Engineer: The target is a bacterial protein containing a HicB-like antitoxin domain.

Target sequence: MVDTAAARSALECGSEAAAAAALANGMRYVVIIEKGASSFGAYVPDLPGCAAVGETREEALRLIRKAVDLHVSSMREHGDPLPEPTSSTEYVQV

Starting nanobody, numbered sequentially along the chain: QVQLVESGGGLVQAEGSLRLSCLVSGDISGYYNMGWYRQAPGKQREFVARILSNGVIEYADSVRGRFTISKDNSKKTLYLQMGSLQPEDTAVYYCRLLGWDDYWGQGTQVTVSS

Co-folded model of the target and the binder:
């Protein structure tokens, strides 16, 4: 049973400084990679529906890059604006 | 739990065609790839074709141009249309669903005779 909505528990907010840096350096989207029981999943929080699954971390990363390229190309073809990247990641020591 | 049941295998002459079906039962949530793998006697299971979660289709080089993978979401069924079959395509064909968990069907035998 896989539930992509469970990703809500990872990080609830990102740094405003990190979001501003991403916008200044062009369009960059955060990719979340999850280790599953038998797989690796990847998804892009700011691009709903943009996800991939692979057998290894490296494969999942390769596939999500391809998925993002296709998603962005489709949006540009239709004249749709790309969503602003609003997600970031932080580590907290426990 | 997810169950996968293959059907459509059998004996066919070289250059013939077969269509395999894989019925998916159970509830699936999240993102997943669906595909076909095969295992000939004495060999390791090998990739044949898959549909990635974003809809992209990939084929093994040995079947490209001869096999077509497709799915029907309303019937929860994955298909493999196999054409121009050769004796080397003889194997047990397995349906696979790879998501958070890794699910395999029981397999269906395909035998291609000369």
């Amino acid at each position: 049973m896989v539930d992509t909505a469970a990703a809500r528990s990872a990080l609830e907010c990102g740094s405003e400084a990190a979001a501003a840096a991403a916008l200044a350096n062009g369009m960059r989207y955060v990719v979340i990679i999850e280790k599953g029981a038998s797989s690796f999943g990847a998804y892009v929080p700011d691009l709903p529906g943009c996800a991939a699954v692979g057998e290894t971390r490296e494969e999942a990363l390769r596939l999500i890059r391809k998925a993002v390229d296709l998603h962005v190309s489709s949006m540009r073809e239709h004249g749709d604006p790309l969503p602003e990247p609003t997600s970031s990641t932080e580590y907290v020591q426990v | 739990q997810v169950q996968l049941v293959e059907s459509g295998g059998g004996l066919v002459q070289a250059e013939g065609s077969l269509r395999l079906s894989c019925l998916v039962s159970g509830d699936i949530s999240g993102y997943y790839n669906m595909g076909w793998y095969r295992q000939a006697p004495g060999k390791q299971r090998e990739f044949v074709a898959r549909i990635l979660s974003n809809g992209v289709i990939e084929y093994a080089d040995s079947v490209r141009g001869r096999f077509t993978i497709s799915k029907d979401n309303s019937k929860k069924t994955l298909y493999l249309q196999m054409g121009s079959l050769q004796p080397e395509d003889t194997a047990v064909y397995y349906c696979r669903l790879l998501g958070w968990d890794d699910y395999w069907g029981q397999g269906t035998q395909v035998t291609v005779s000369s």

Analyst: All structures and binding changes here are computed predictions, unconfirmed by measurement.

Engineer: The first trial changes the binder's arginine 96 to histidine and tryptophan 100 to leucine, both in CDR3. Is the interaction likely to be reinforced?

Analyst: Yes, likely reinforced, and this becomes the parent. The starting design has no reliable pose, but this one does. Leu100 rests against the target's Glu34 and Gly36 and forms a backbone-to-backbone hydrogen bond with Ala37, while His96 makes no lasting contact. Leucine may fit there more easily than bulky tryptophan, but the trial cannot separate the two changes.

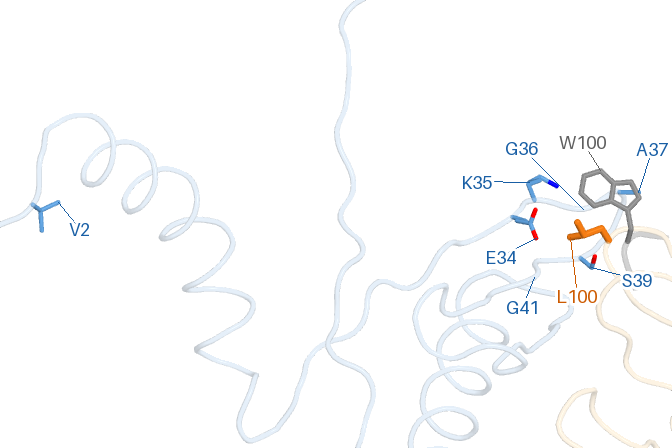
Tryptophan 100 to leucine near target Glu34, Gly36 and Ala37, with the old side chain gray, the new one orange and the target blue. Throughout, dashed lines are the polar contacts of just the one model drawn; the text follows the consensus of the predictions, so the two can differ.

Engineer: If we change valine 56 to leucine in CDR2, would binding suffer?

Analyst: No, it is predicted to hold about steady, so the parent stays. Valine only grazes the target's Leu70, whereas the longer leucine lies against both Lys66 and Leu70. The added contact brings no clear benefit.

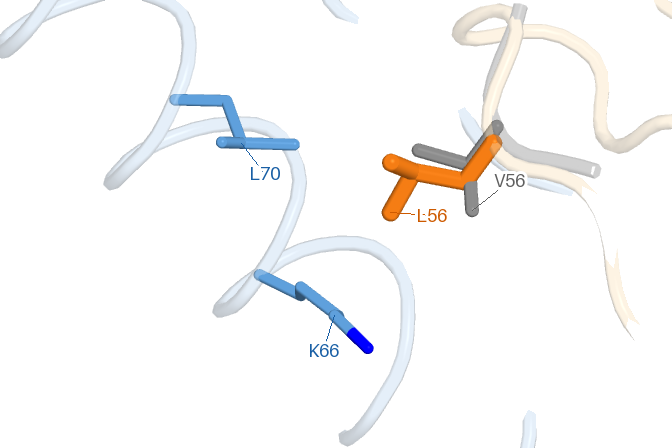
Valine 56 to leucine, with target Lys66 and Leu70.

Engineer: Would glycine 99 to histidine, in CDR3, mature affinity?

Analyst: No, predicted affinity erodes sharply. The backbone of Gly99 hydrogen-bonds to the target's Ser39, and with histidine no reliable pose remains. The loop may need glycine's flexibility or lack room for a ring.

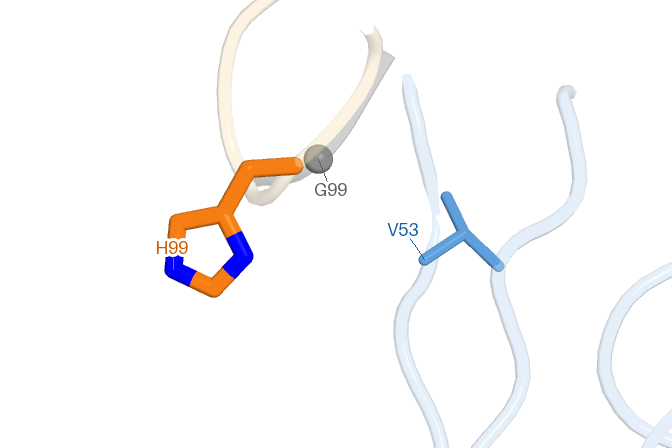
Glycine 99 to histidine, overlaid on the parent's pose near target Val53.

Engineer: Is asparagine 33 to histidine in CDR1, with leucine 98 to isoleucine in CDR3, bad news for binding?

Analyst: Yes, very bad news in the prediction. In the parent, Asn33 hydrogen-bonds to the backbone of the target's Val53, and Leu98 nestles against Ser39 and Val53. The variant has no dependable placement. A ring at 33 or earlier branching at 98 could disturb that shared site.

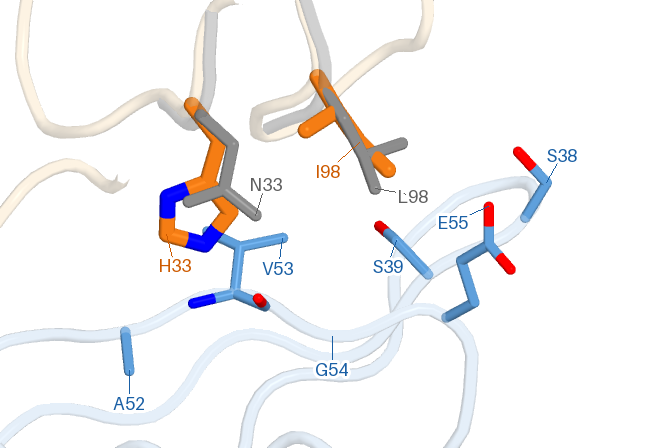
Asparagine 33 to histidine and leucine 98 to isoleucine, overlaid on the parent's pose near target Ser39 and Val53.

Engineer: Is asparagine 33 to leucine, with leucine 98 to histidine, harmful or helpful?

Analyst: Very harmful, by the prediction, and the pose again becomes uncertain. Leucine's side chain cannot make Asn33's hydrogen bond, and histidine puts a polar ring where Leu98 meets the target's Val53. Either could be responsible.

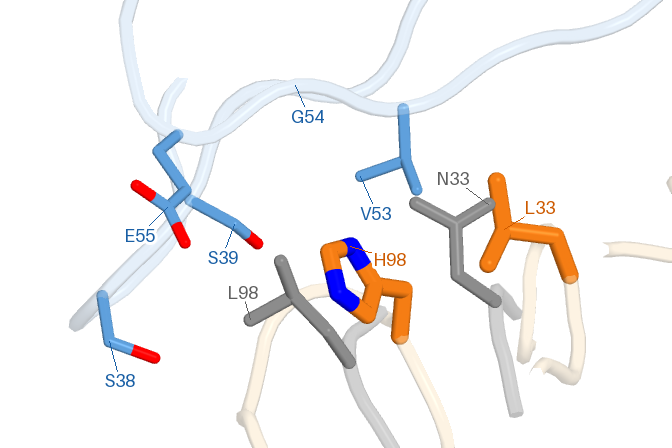
Asparagine 33 to leucine and leucine 98 to histidine, with target Ser39 and Val53.

Engineer: Is leucine 98 to serine, on its own, likely to reinforce the interaction?

Analyst: No, it is likely to undermine it severely. This single change is enough to lose the pose. Small, polar serine presumably cannot cover the target's Ser39 and Val53 as leucine does.

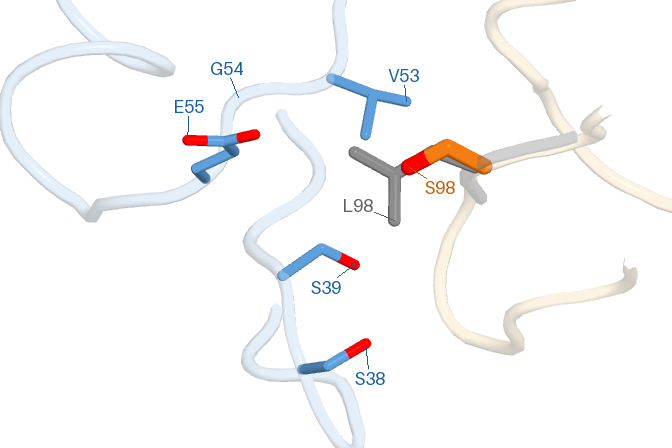
Leucine 98 to serine, with target Ser39 and Val53.

Engineer: Would binding suffer with tyrosine 31 to methionine in CDR1 and leucine 52 to methionine in CDR2?

Analyst: Yes, predicted binding suffers greatly, with no settled pose. Tyr31 hydrogen-bonds to the target's Glu34 and lies across Gly41, Tyr43, Ala51, Ala52 and Val53, while the binder's Leu52 only brushes target Leu63. Losing the ring and hydroxyl seems the likelier cause, though the changes come together.

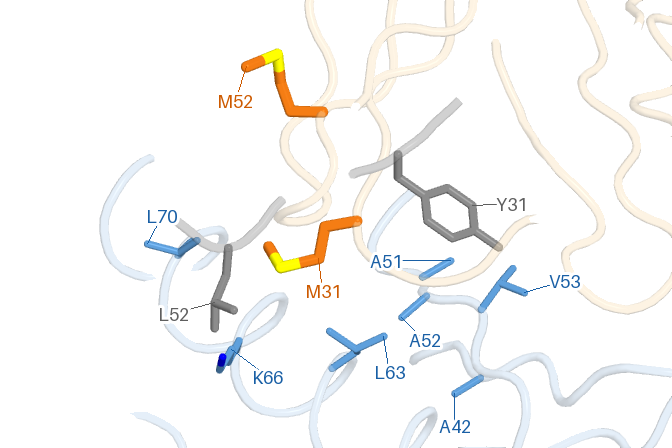
Tyrosine 31 to methionine and leucine 52 to methionine, with target Ala51, Ala52, Val53 and Leu63.

Engineer: Would arginine 50 to lysine and asparagine 54 to glutamate, both in CDR2, count as affinity-maturing?

Analyst: No, predicted affinity stays roughly flat, and the parent is kept. Arg50 forms a salt bridge with the target's Glu59, though close to the like-charged Arg62, and lysine holds no steady contact. Asn54 skims the target's Ala51, Ala67 and Leu70, whereas glutamate packs against Ala67. The binder's Asp102 also loses its hydrogen bond to target Ser38. Gains and losses may cancel.

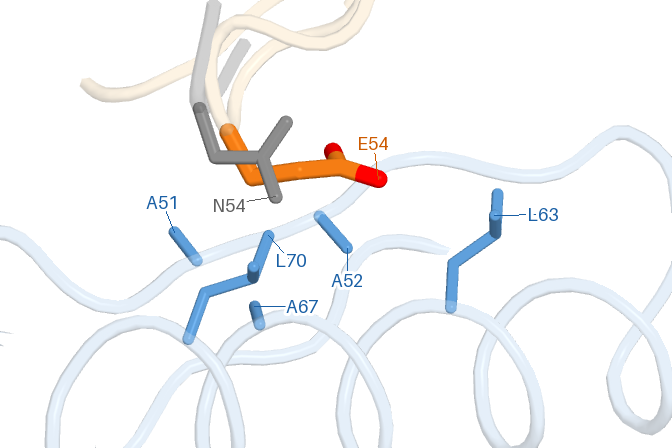
Asparagine 54 to glutamate, with target Ala51, Ala67 and Leu70.

Engineer: Is leucine 52 to glutamine bad news?

Analyst: Yes, predicted binding is weaker. Both side chains only brush the target's Leu63, so the differences lie elsewhere. The binder's Ser53 gains a hydrogen bond to the backbone of target Ala52, but Tyr31 loses its packing on that alanine. The Arg50 salt bridge and the Asp102 hydrogen bond also go. A polar residue here may shift how the binder sits.

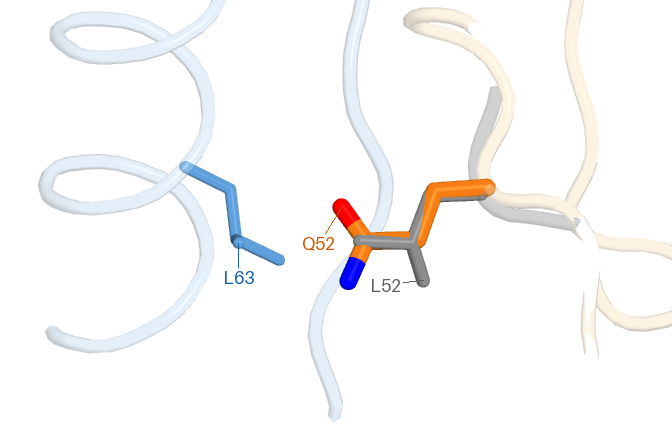
Leucine 52 to glutamine near target Leu63, with the parent overlaid on the new pose.

Engineer: Is arginine 50 to histidine harmful or helpful?

Analyst: Apparently very harmful, with no reliable predicted pose. Histidine is shorter and mostly uncharged, so it is poorly suited to pairing with the target's Glu59. Yet the lysine variant loses that bridge too and holds up, alongside its change at 54, so the bridge alone does not explain this.

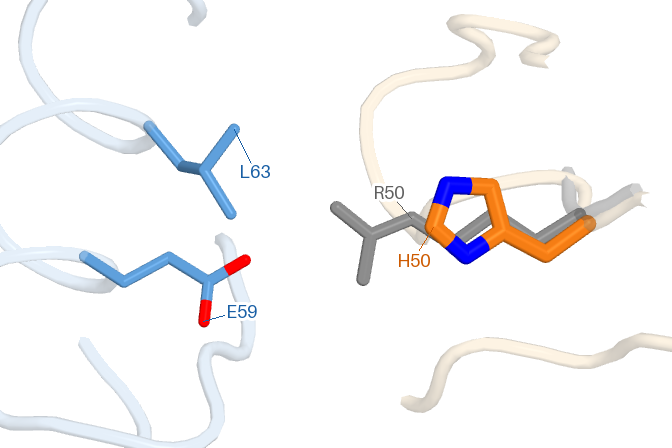
Arginine 50 to histidine, with target Glu59 and Leu63.

Engineer: Is methionine 34 to leucine, in CDR1, likely to reinforce the interaction?

Analyst: Yes, likely reinforced, and this is the new parent. Neither residue makes steady contact with the target, so contacts do not explain the gain. This position usually faces a nanobody's core, where leucine might better support the loop carrying Tyr31 and Asn33.

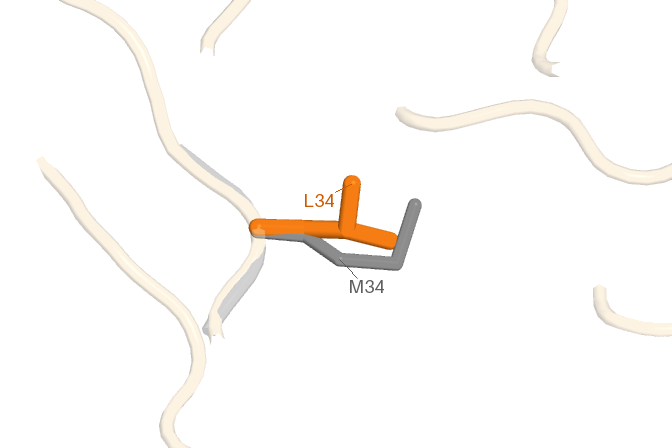
Methionine 34 to leucine, with no target residue near enough to draw.

Engineer: With serine 53 to phenylalanine in CDR2 and leucine 100 to glutamine, would binding suffer?

Analyst: Yes, it is expected to suffer badly, and the pose is lost. In the parent, Ser53 hydrogen-bonds to the backbone of the target's Ala51. Phenylalanine has no hydroxyl and needs far more room, while glutamine makes Leu100's contact with target Glu34 and Gly36 polar. Their effects cannot be separated.

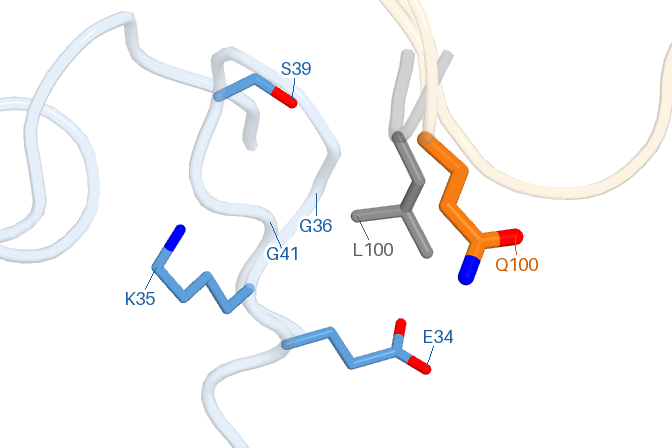
Leucine 100 to glutamine, overlaid on the parent's pose near target Glu34 and Gly36.

Engineer: Would asparagine 33 to aspartate mature affinity?

Analyst: No, computed affinity falls steeply, leaving no trustworthy pose. Aspartate is nearly the same shape, but it is charged and its side chain cannot donate a hydrogen bond. That suggests the backbone of the target's Val53 needs asparagine's neutral amide as a partner.

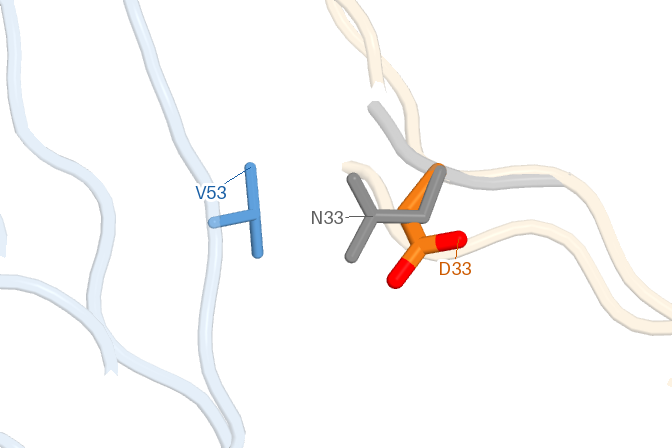
Asparagine 33 to aspartate, overlaid on the parent's pose near target Val53.

Engineer: Is tyrosine 31 to arginine bad news?

Analyst: Yes, very bad news for predicted binding, with no stable placement. In this parent, Tyr31 keeps its broad packing and hydrogen-bonds to both the target's Glu34 and the backbone of Ala42. Arginine could in principle pair with Glu34, but, like methionine, it probably cannot replace a flat ring on this largely nonpolar surface.

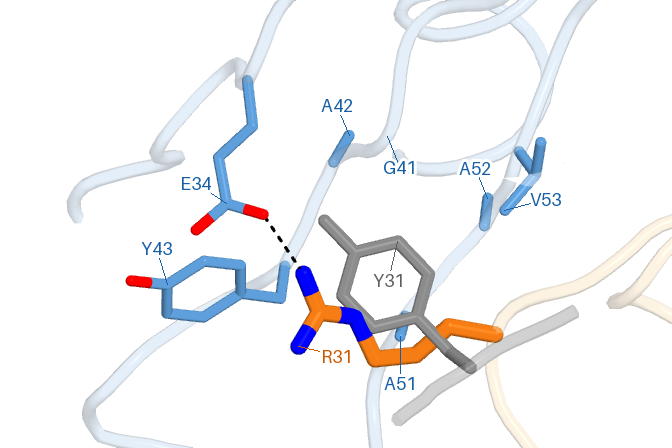
Tyrosine 31 to arginine, with target Glu34, Ala42, Tyr43 and Val53.

Engineer: Is valine 56 to lysine harmful or helpful?

Analyst: Strongly harmful, according to the prediction. Valine's light touch on the target's Leu70 gives way to a positive charge beside Lys66. Repulsion is a plausible cause, since uncharged leucine is tolerated here.

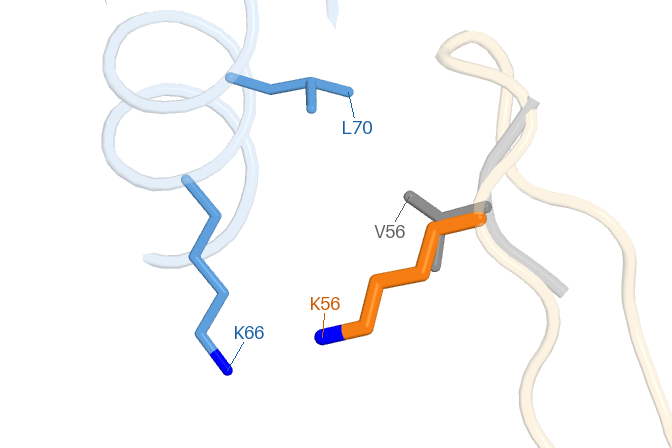
Valine 56 to lysine, with target Lys66 and Leu70.

Engineer: Is asparagine 54 to phenylalanine likely to reinforce the interaction?

Analyst: Yes, likely reinforced by a large margin, so it becomes the parent. Where asparagine only skims the surface, the ring packs against the target's Ala52 on a strand and Leu63, Lys66, Ala67 and Leu70 on a helix. The binder's Leu52 now settles against Leu63 too. Phenylalanine seems to fill a hydrophobic hollow that the smaller, polar asparagine and glutamate leave mostly open.

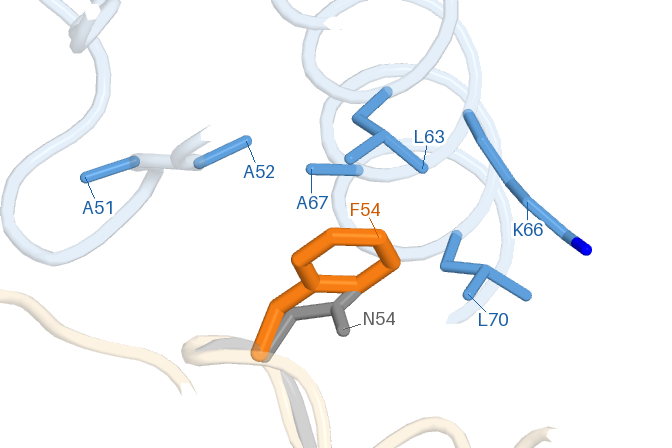
Asparagine 54 to phenylalanine, with target Ala52, Leu63, Lys66, Ala67 and Leu70.

Engineer: If we change phenylalanine 54 to asparagine and leucine 100 to serine, would binding suffer?

Analyst: Yes, predicted binding suffers heavily, and the pose is lost. The reversal gives up the ring's packing, but the previous parent holds its pose with Asn54 and differs from this variant only at 100. That points to serine as a problem in itself, perhaps too small and polar to cover the target's Glu34 and Gly36.

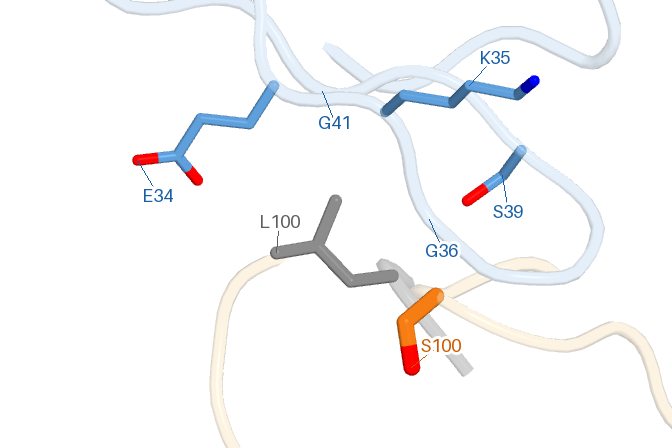
Leucine 100 to serine, with target Glu34 and Gly36.

Engineer: Would tyrosine 32 to phenylalanine, in CDR1, mature affinity?

Analyst: No, predicted affinity is about level, so the parent stays. Either ring just grazes the target's Val53, and the hydroxyl appears dispensable.

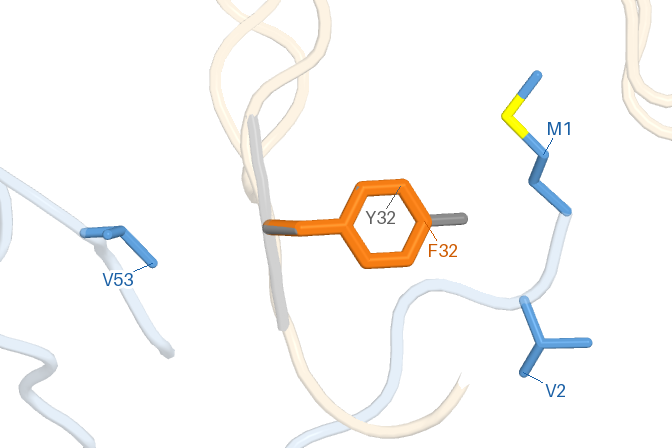
Tyrosine 32 to phenylalanine near target Val53, with the parent overlaid on the new pose.

Engineer: Which design is best overall?

Analyst: The one carrying leucine 34, phenylalanine 54, histidine 96 and leucine 100. It is predicted to bind far better than the start, with a confidently modelled interface.

Final sequence: QVQLVESGGGLVQAEGSLRLSCLVSGDISGYYNLGWYRQAPGKQREFVARILSFGVIEYADSVRGRFTISKDNSKKTLYLQMGSLQPEDTAVYYCHLLGLDDYWGQGTQVTVSS

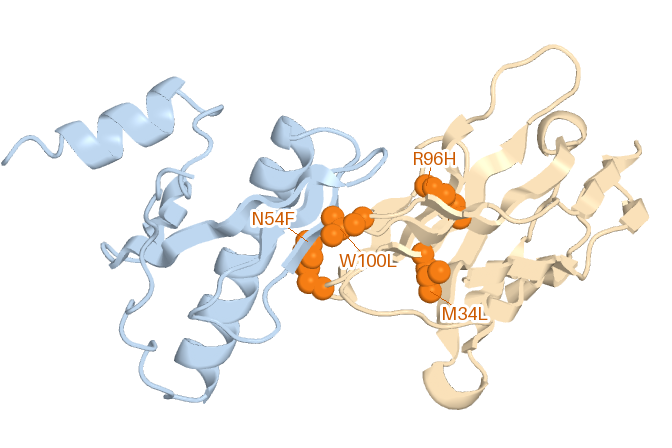
The final complex, with the target pale blue, the binder pale orange and side chains that differ from the start as orange spheres.

Engineer: What does this target want from a binder?

Analyst: The predictions favor two aromatic anchors: Tyr31 across the target's strands, hydrogen-bonded to Glu34, and Phe54 between strand and helix, with nonpolar Leu52 alongside. They favor small, neutral partners for the target's backbone, with Asn33 reaching target Val53 and Ser53 reaching target Ala51. In CDR3, they favor leucines at 98 and 100 around Gly99, meeting the target's loop at Ala37 and Ser39, while Asp102 bonds to Ser38. Arg50 pairs with target Glu59, though that bridge may be expendable, and leucine is preferred at binder position 34 despite making no steady contact.

They argue against losing the ring at 31, aspartate at 33, histidine at 50 or 99, glutamine at 52, serine at 98 or 100, and a positive charge at 56 beside the target's Lys66.